The target is a DUF4258 domain-containing protein.

Target sequence: MTSDKILEQVREAAAKRLLFLPHTIGQMSRGDRMMTTTEIETVVMTGELIESYPEDVRGQSCLILGFGENSRPIHVVCAPKDEYLAIITAYLPDPSKWSSNFRRRR

Starting binder sequence: QPTLDEIFKDPKLLKEWAKKNFPKLEPVPYPDLLKDANPKIEFFELEKDEETGESYFAVRDPKGTIEVFYQKGDDNFLLGKI

Structure prediction before any mutation:
Amino acid sequence: MTSDKILEQVREAAAKRLLFLPHTIGQMSRGDRMMTTTEIETVVMTGELIESYPEDVRGQSCLILGFGENSRPIHVVCAPKDEYLAIITAYLPDPSKWSSNFRRRR
Amino acid sequence: QPTLDEIFKDPKLLKEWAKKNFPKLEPVPYPDLLKDANPKIEFFELEKDEETGESYFAVRDPKGTIEVFYQKGDDNFLLGKI
């Protein structure tokens, strides 16, 4: 298993186009956290792969950690496709469920 | 003369189109996917291709950035920012 392969695929797909599922747009728009598409782009282009889901029924996907405005941590679940990167969900990681550096589940 | 599809997919054409047309657009009520959105976010219907059922919409965030999306079915492709 090489996590570098999926991250390379993520970066290649993101450079083509981003696709946002309906729930992801809704999640990003919430007034209590409002994530921007610029922050999502930064996370998927420069962030760190922290989990892989190679057997997802929708095709392989992964969880990427990056940092948005004011250095806030952001988790993005995404799946690279031939012509776009699908942004499946995005959220600010809950510190009660994630380690202090947001890389490991508690 | 470029189609709206060509305009919305080309950043230079999109910027020119936005200068001309956006001052005349009014935001419309949120669709269900934005039901919990921050009330300062504005939603705009831009164009619908009746032959394909594809549509274009835009969202203005509270910082004033306009993001243009192409929608086909449930898929929302980010085309650009103004």

Every structure and binding outcome here is a computed prediction rather than a measurement.

The first trial makes three changes to the binder, Leu33→Phe/Leu34→Val/Asn76→Asp, and the result is a far poorer predicted binder. In the starting design, the binder's loop residue Leu33 rests against target Ile25, with its neighbor Leu34 at the fringe of the interface. Binder Asn76 sits on a strand and hydrogen-bonds to the backbone of target Phe20. The variant cannot be placed reliably on the target, and the blame cannot be divided among its changes. The starting design remains the baseline.

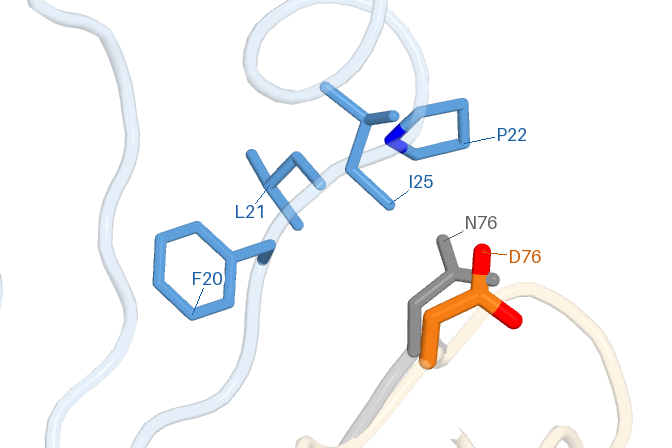
Asn76→Asp, overlaid on the baseline pose, with the old side chain in gray, the new one in orange, and target Phe20, Leu21, Pro22 and Ile25 in blue. Here and below, any dashes link polar atoms that lie close in one sampled model; the text counts only contacts that most of the models share.

Next comes Leu34→Ile/Asn38→Thr/Glu67→His, which the calculation strongly disfavors. In the baseline, binder Asn38 makes a backbone hydrogen bond with target Ser29 and lies against target Gly31 and Met34, while binder Glu67 hydrogen-bonds to target Thr37. Isoleucine and threonine both branch close to the backbone and might distort the loop, but there is no dependable model of the complex to check this against.

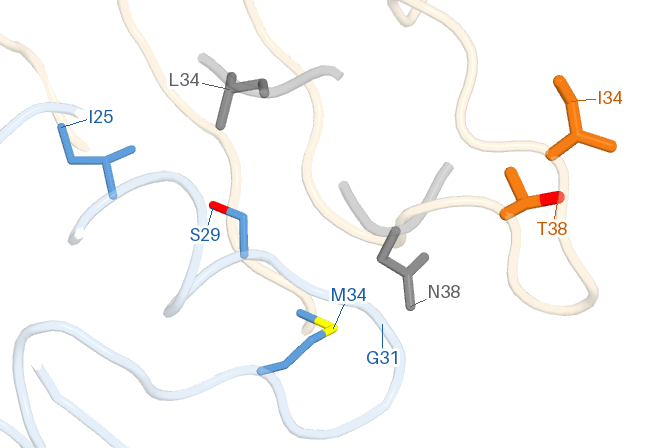
Asn38→Thr and Leu34→Ile, overlaid on the baseline pose, with target Ile25, Ser29, Gly31 and Met34.

With Asn38→Gln/Pro62→Val/Phe77→Asn, the design is predicted to bind much more weakly. The binder's Asn38 and Pro62 both contact target Met34, and its strand residue Phe77 lies against target Arg17, Leu19 and Tyr84. Trading that broad ring for a small polar amide plausibly costs packing, although the variant has no clear binding position and either loop change could also matter.

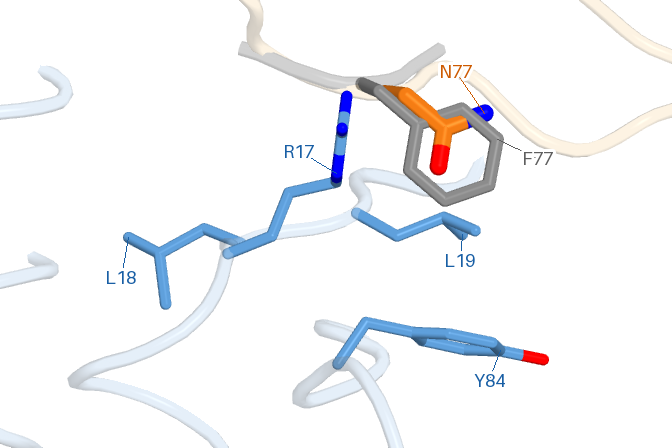
Phe77→Asn beside target Arg17, Leu18, Leu19 and Tyr84.

Leu34→Ser, on its own, is computed to be highly unfavorable. Binder Leu34 only grazes target Ile25 and Ser29, so its contacts do not explain why the model loses confidence in the complex. One possibility is that the leucine supports the binder's own loop, a hydrophobic job that a small polar serine cannot do.

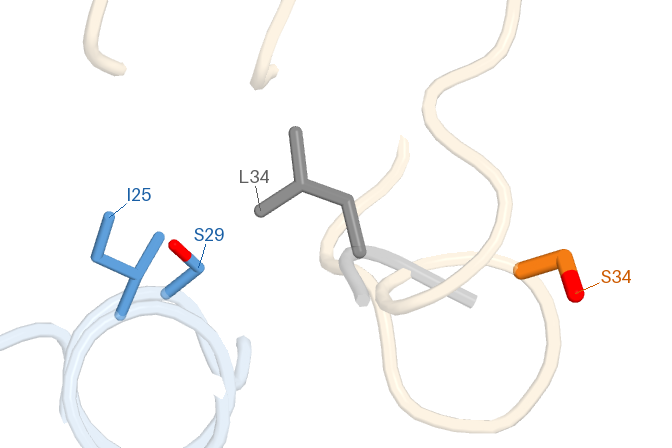
Leu34→Ser, overlaid on the baseline pose, near target Ile25 and Ser29.

Asn76→Asp, now tried alone, is far inferior by the score. The binder's asparagine pairs backbone to backbone with target Phe20, makes a further hydrogen bond to that residue's backbone, and nestles against target Phe20 and Ile25. Aspartate has nearly the same shape, yet yields no reliable complex. Its side chain cannot donate a hydrogen bond and brings a negative charge to a nonpolar patch, which probably accounts for the loss.

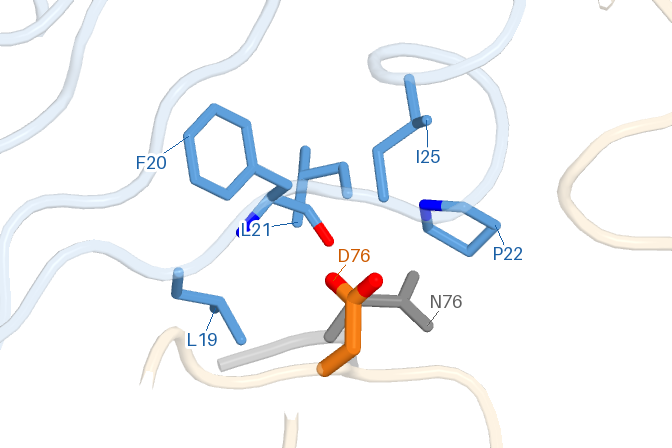
Asn76→Asp among target Leu19, Phe20, Leu21, Pro22 and Ile25.

Leu33→Phe by itself gives a better predicted binder. Where the leucine reaches only target Ile25, the phenylalanine covers both Ile25 and Pro22. A flat aromatic ring is a good partner for a proline ring, and the wider nonpolar contact is the likely benefit. The first trial had hidden this gain among its other changes. Phe33 is carried forward into the baseline.

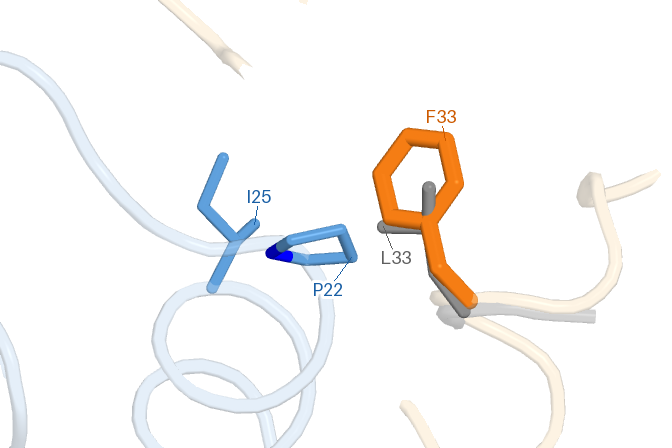
Leu33→Phe next to target Pro22 and Ile25.

The following trial, Phe77→Tyr, is disfavored by the calculation. The binder's new tyrosine meets target Arg17, Leu19 and Tyr84 just as phenylalanine does, so the contacts offer no explanation. The added hydroxyl may lose some contact with water without finding a partner in return.

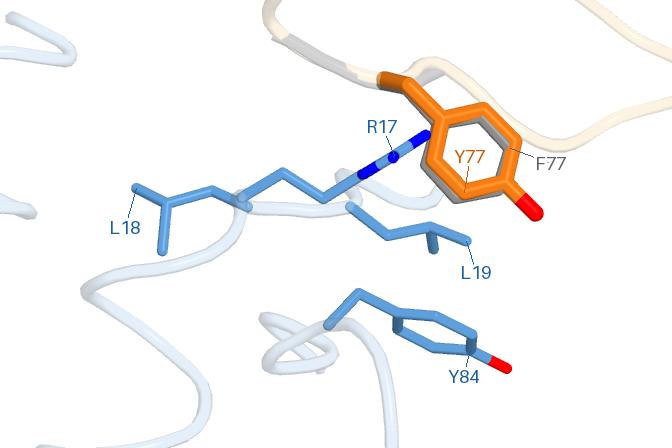
Phe77→Tyr with target Arg17, Leu18, Leu19 and Tyr84.

The combination Leu34→Val/Ala37→Lys/Phe77→Tyr is predicted to bind far more weakly than the baseline. Binder Leu34 skims target Ile25, Gly26 and Ser29, and binder Ala37 just reaches that same serine. Tyr77 alone preserves a recognizable complex and this variant does not, which suggests that one or both loop changes add to the damage.

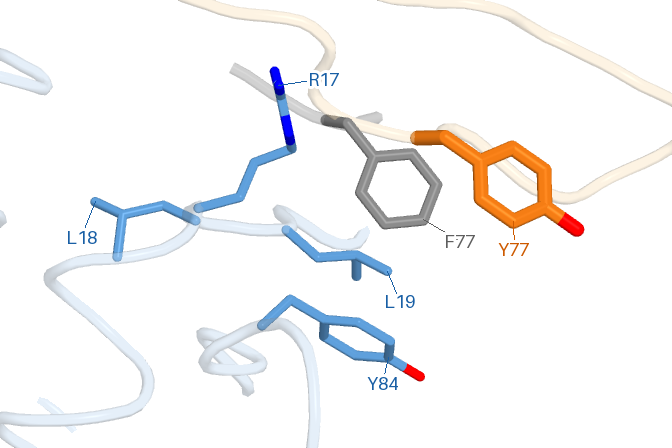
Phe77→Tyr, overlaid on the baseline pose, with target Arg17, Leu18, Leu19 and Tyr84.

Phe77→Leu is inferior by the score. Leucine keeps the contacts with target Arg17 and Leu19 but no longer reaches target Tyr84. Hydrophobic character alone seems insufficient at this binder position, where the length and flat face of phenylalanine let it span the whole patch. The baseline keeps Phe77.

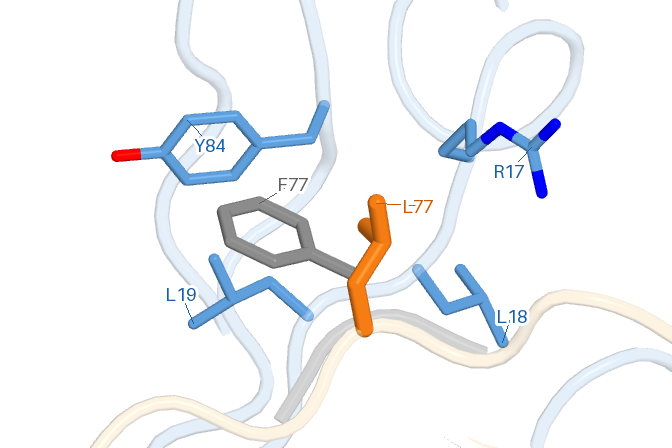
Phe77→Leu alongside target Arg17, Leu18, Leu19 and Tyr84.

Lys9→Glu/Phe57→Tyr/Val59→Leu is computed to be favorable. Lys9, in the binder's first helix, has no lasting contact with the target, whereas Glu9 forms a salt bridge with target Arg17. On the binder's second strand, position 57 brushes target Ile25 before and after, and Leu59 now brushes it too. The charge pairing is the most visible explanation, but it is not tested separately. All three changes join the baseline.

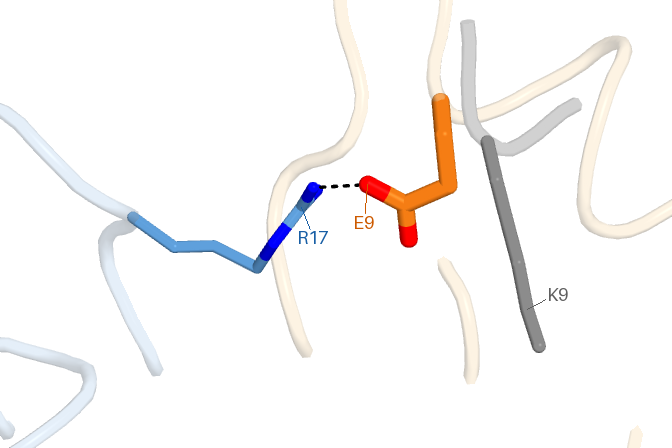
Lys9→Glu and target Arg17.

Leu34→Tyr/Asn76→Leu/Lys81→Asp makes a much poorer predicted binder. In the baseline, binder Lys81 lies along target Thr37 and Thr38 and forms a salt bridge with target Glu41, so an aspartate there would face a like charge. Leucine at binder position 76 would give up side-chain hydrogen bonding, and tyrosine at 34 might crowd the loop. With no trustworthy placement for the variant, these remain possibilities.

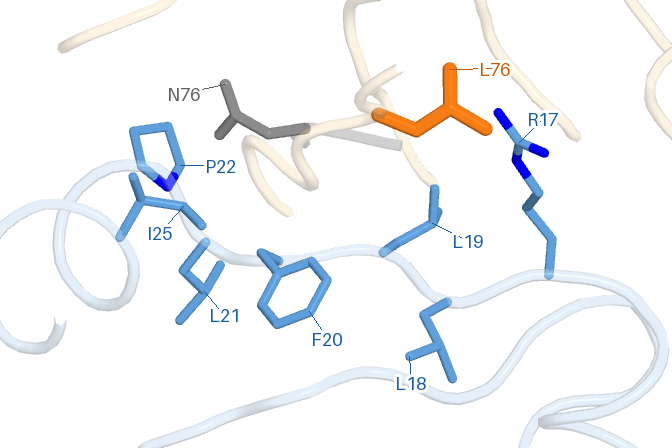
Asn76→Leu with target Arg17 through Pro22 and Ile25.

Phe33→Trp is predicted to bind more weakly. The larger ring stays against target Ile25 but loses target Pro22. Elsewhere, binder Glu67 loses its hydrogen bond to the backbone of target Thr37, and binder Lys81 trades packing against target Thr38 for a hydrogen bond. Both leucine and tryptophan miss the proline and rank below phenylalanine, so fit appears to matter more than size here.

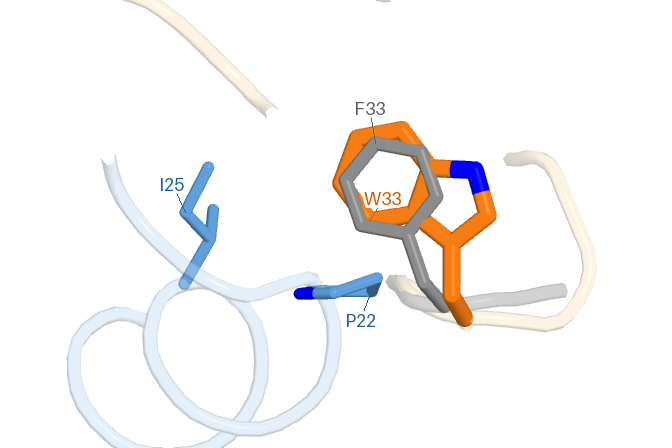
Phe33→Trp near target Pro22 and Ile25.

The trial of Phe33→Asp/Phe77→Val/Lys81→Asn comes out heavily disfavored by the calculation. It removes the binder's ring over target Pro22 and Ile25, its ring over target Leu19 and Tyr84, and the positive charge that pairs with target Glu41. No convincing complex emerges, perhaps because several parts of the interface are weakened at once.

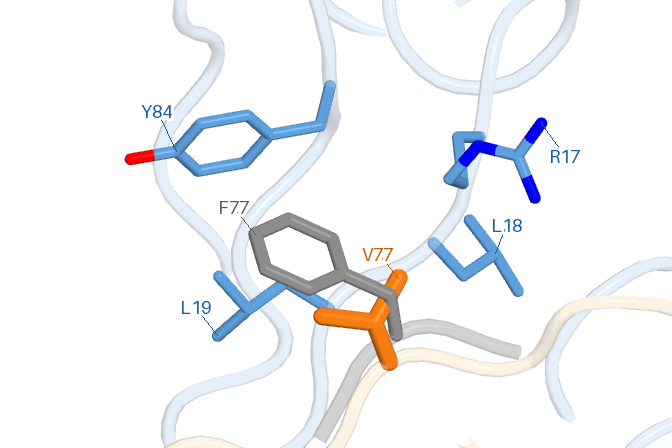
Phe77→Val, overlaid on the baseline pose, with target Arg17, Leu18, Leu19 and Tyr84.

Leu78→Glu is far inferior by the score. Binder Leu78 makes backbone hydrogen bonds to target Arg17 and Leu18 and tucks against target Phe20 and Thr37. Glutamate retains the Leu18 bond and the Phe20 contact but drops the others. The salt bridge from binder Lys81 to target Glu41 also goes, as does the bond from binder Glu67 to the backbone of target Thr37. A carboxylate is probably costly in this largely nonpolar spot, even with the strands still paired.

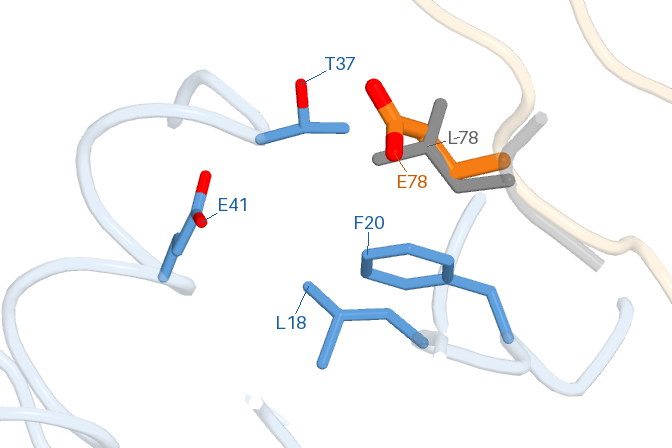
Leu78→Glu among target Leu18, Phe20, Thr37 and Glu41.

Glu50→Pro leaves predicted binding essentially unchanged. This binder loop position makes no persistent contact with the target as either residue, and the loop apparently tolerates the rigid backbone of proline. The baseline retains Glu50.

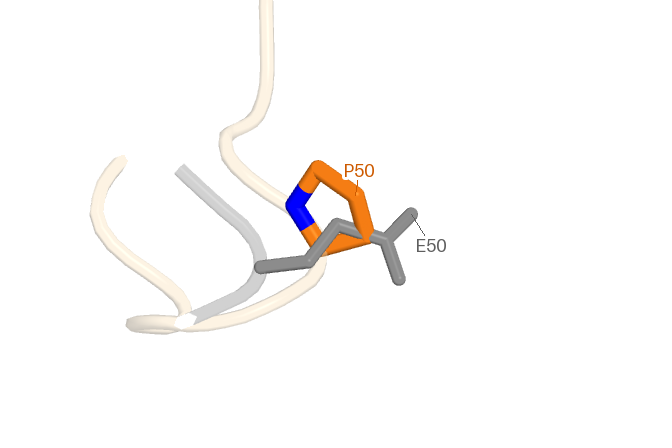
Glu50→Pro, with no target residue close enough to be drawn.

With Tyr70→Lys, on the binder's third strand, the design is predicted to bind much more tightly. The tyrosine has no consistent target contact, and the lysine ends up close to target Arg17, a meeting of like charges that cannot itself explain the gain. The benefit may be indirect: binder Asp5 now forms a salt bridge with that arginine, and binder Lys81 switches from packing against target Thr38 to hydrogen-bonding with it. The same switch accompanies the unfavorable Trp33, making the salt bridge the likelier contributor. Lys70 becomes part of the baseline.

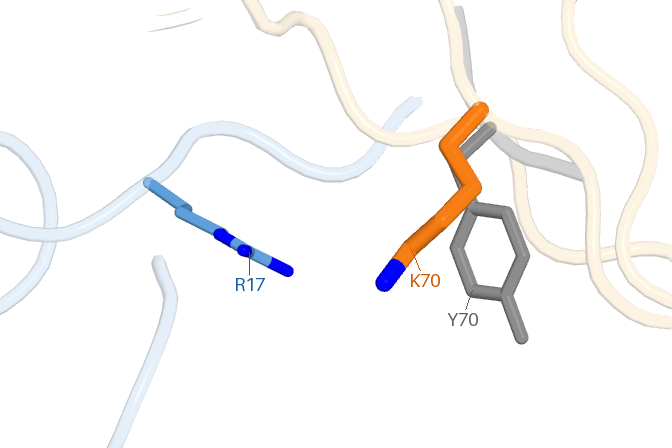
Tyr70→Lys beside target Arg17.

Asp74→Ser is computed to be unfavorable. Either side chain in this binder loop touches target Pro22, and the differences appear farther away. Binder Asp5 and Lys81 lose their salt bridges to target Arg17 and Glu41, respectively, and binder Glu67 loses its bond to the backbone of target Thr37. The aspartate may help set the loop that leads into the binding strand, though the local contacts do not show this.

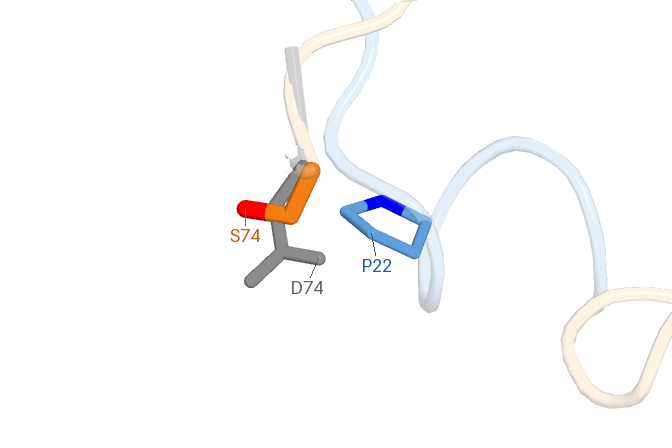
Asp74→Ser next to target Pro22.

Leu78→Phe yields a far poorer predicted binder. The ring still meets target Phe20 and Thr37, and the backbone bond to target Leu18 survives, but the packing that leucine makes against Leu18 in this baseline is gone. So are the salt bridges from binder Asp5 and Lys81 and the contact between binder Ala37 and target Ser29. The ring is probably too bulky for the site and nudges the partners out of alignment.

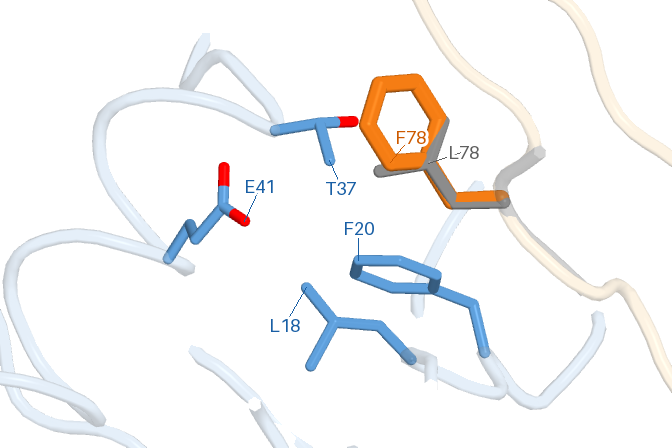
Leu78→Phe with target Leu18, Phe20, Thr37 and Glu41.

Asp36→Ala/Asp74→Ala/Leu78→Pro is strongly disfavored by the calculation. Binder Asp36 has only a glancing contact with target Arg30, while binder Asp74 sits against target Pro22. Proline lacks a backbone amide hydrogen and fits poorly in strands, so at binder position 78 it would be expected to disrupt pairing with target Leu18. The variant's position on the target is uncertain, however, and the alanines may share the responsibility.

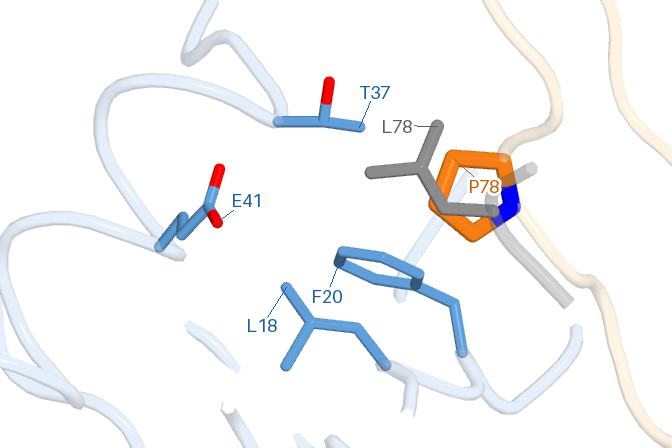
Leu78→Pro near target Leu18, Phe20, Thr37 and Glu41.

The best design of the series carries Lys9→Glu/Leu33→Phe/Phe57→Tyr/Val59→Leu/Tyr70→Lys. It is predicted to bind far more tightly than the start, and its interface is modeled with confidence.

Final binder sequence: QPTLDEIFEDPKLLKEWAKKNFPKLEPVPYPDFLKDANPKIEFFELEKDEETGESYYALRDPKGTIEVFKQKGDDNFLLGKI

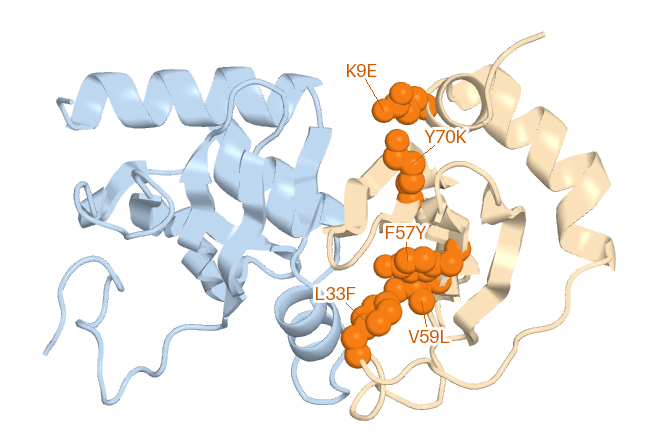
The whole final complex, with the target in pale blue, the binder in pale orange, and the side chains that differ from the start as orange spheres.

Against this target, the predictions favor a binder strand that pairs with the backbone of target Leu18 and Phe20 and carries closely fitted side chains. On that strand, they prefer a neutral, hydrogen-bonding asparagine at 76, a phenylalanine at 77 that reaches target Tyr84, and a leucine at 78 against target Phe20 and Thr37. In the binder's loops, they favor phenylalanine at 33 to cover target Pro22 and Ile25, along with Leu34 and Asp74, whose roles may be structural. Binder Asn38, Ile41 and Pro62 gather around target Met34, though none is tested alone.

Around this core, the best model places the binder's acidic Asp5 and Glu9 by target Arg17, its Glu67 by target Thr37, and its Lys63 and Lys81 by target Glu69 and Glu41. Lysine is also strongly preferred to tyrosine at binder position 70, apparently for indirect reasons. The predictions argue against a negative charge at binder position 76 or 78, a serine at 34 or 74, a leucine or tyrosine at 77, and the extra bulk of tryptophan at 33 or phenylalanine at 78.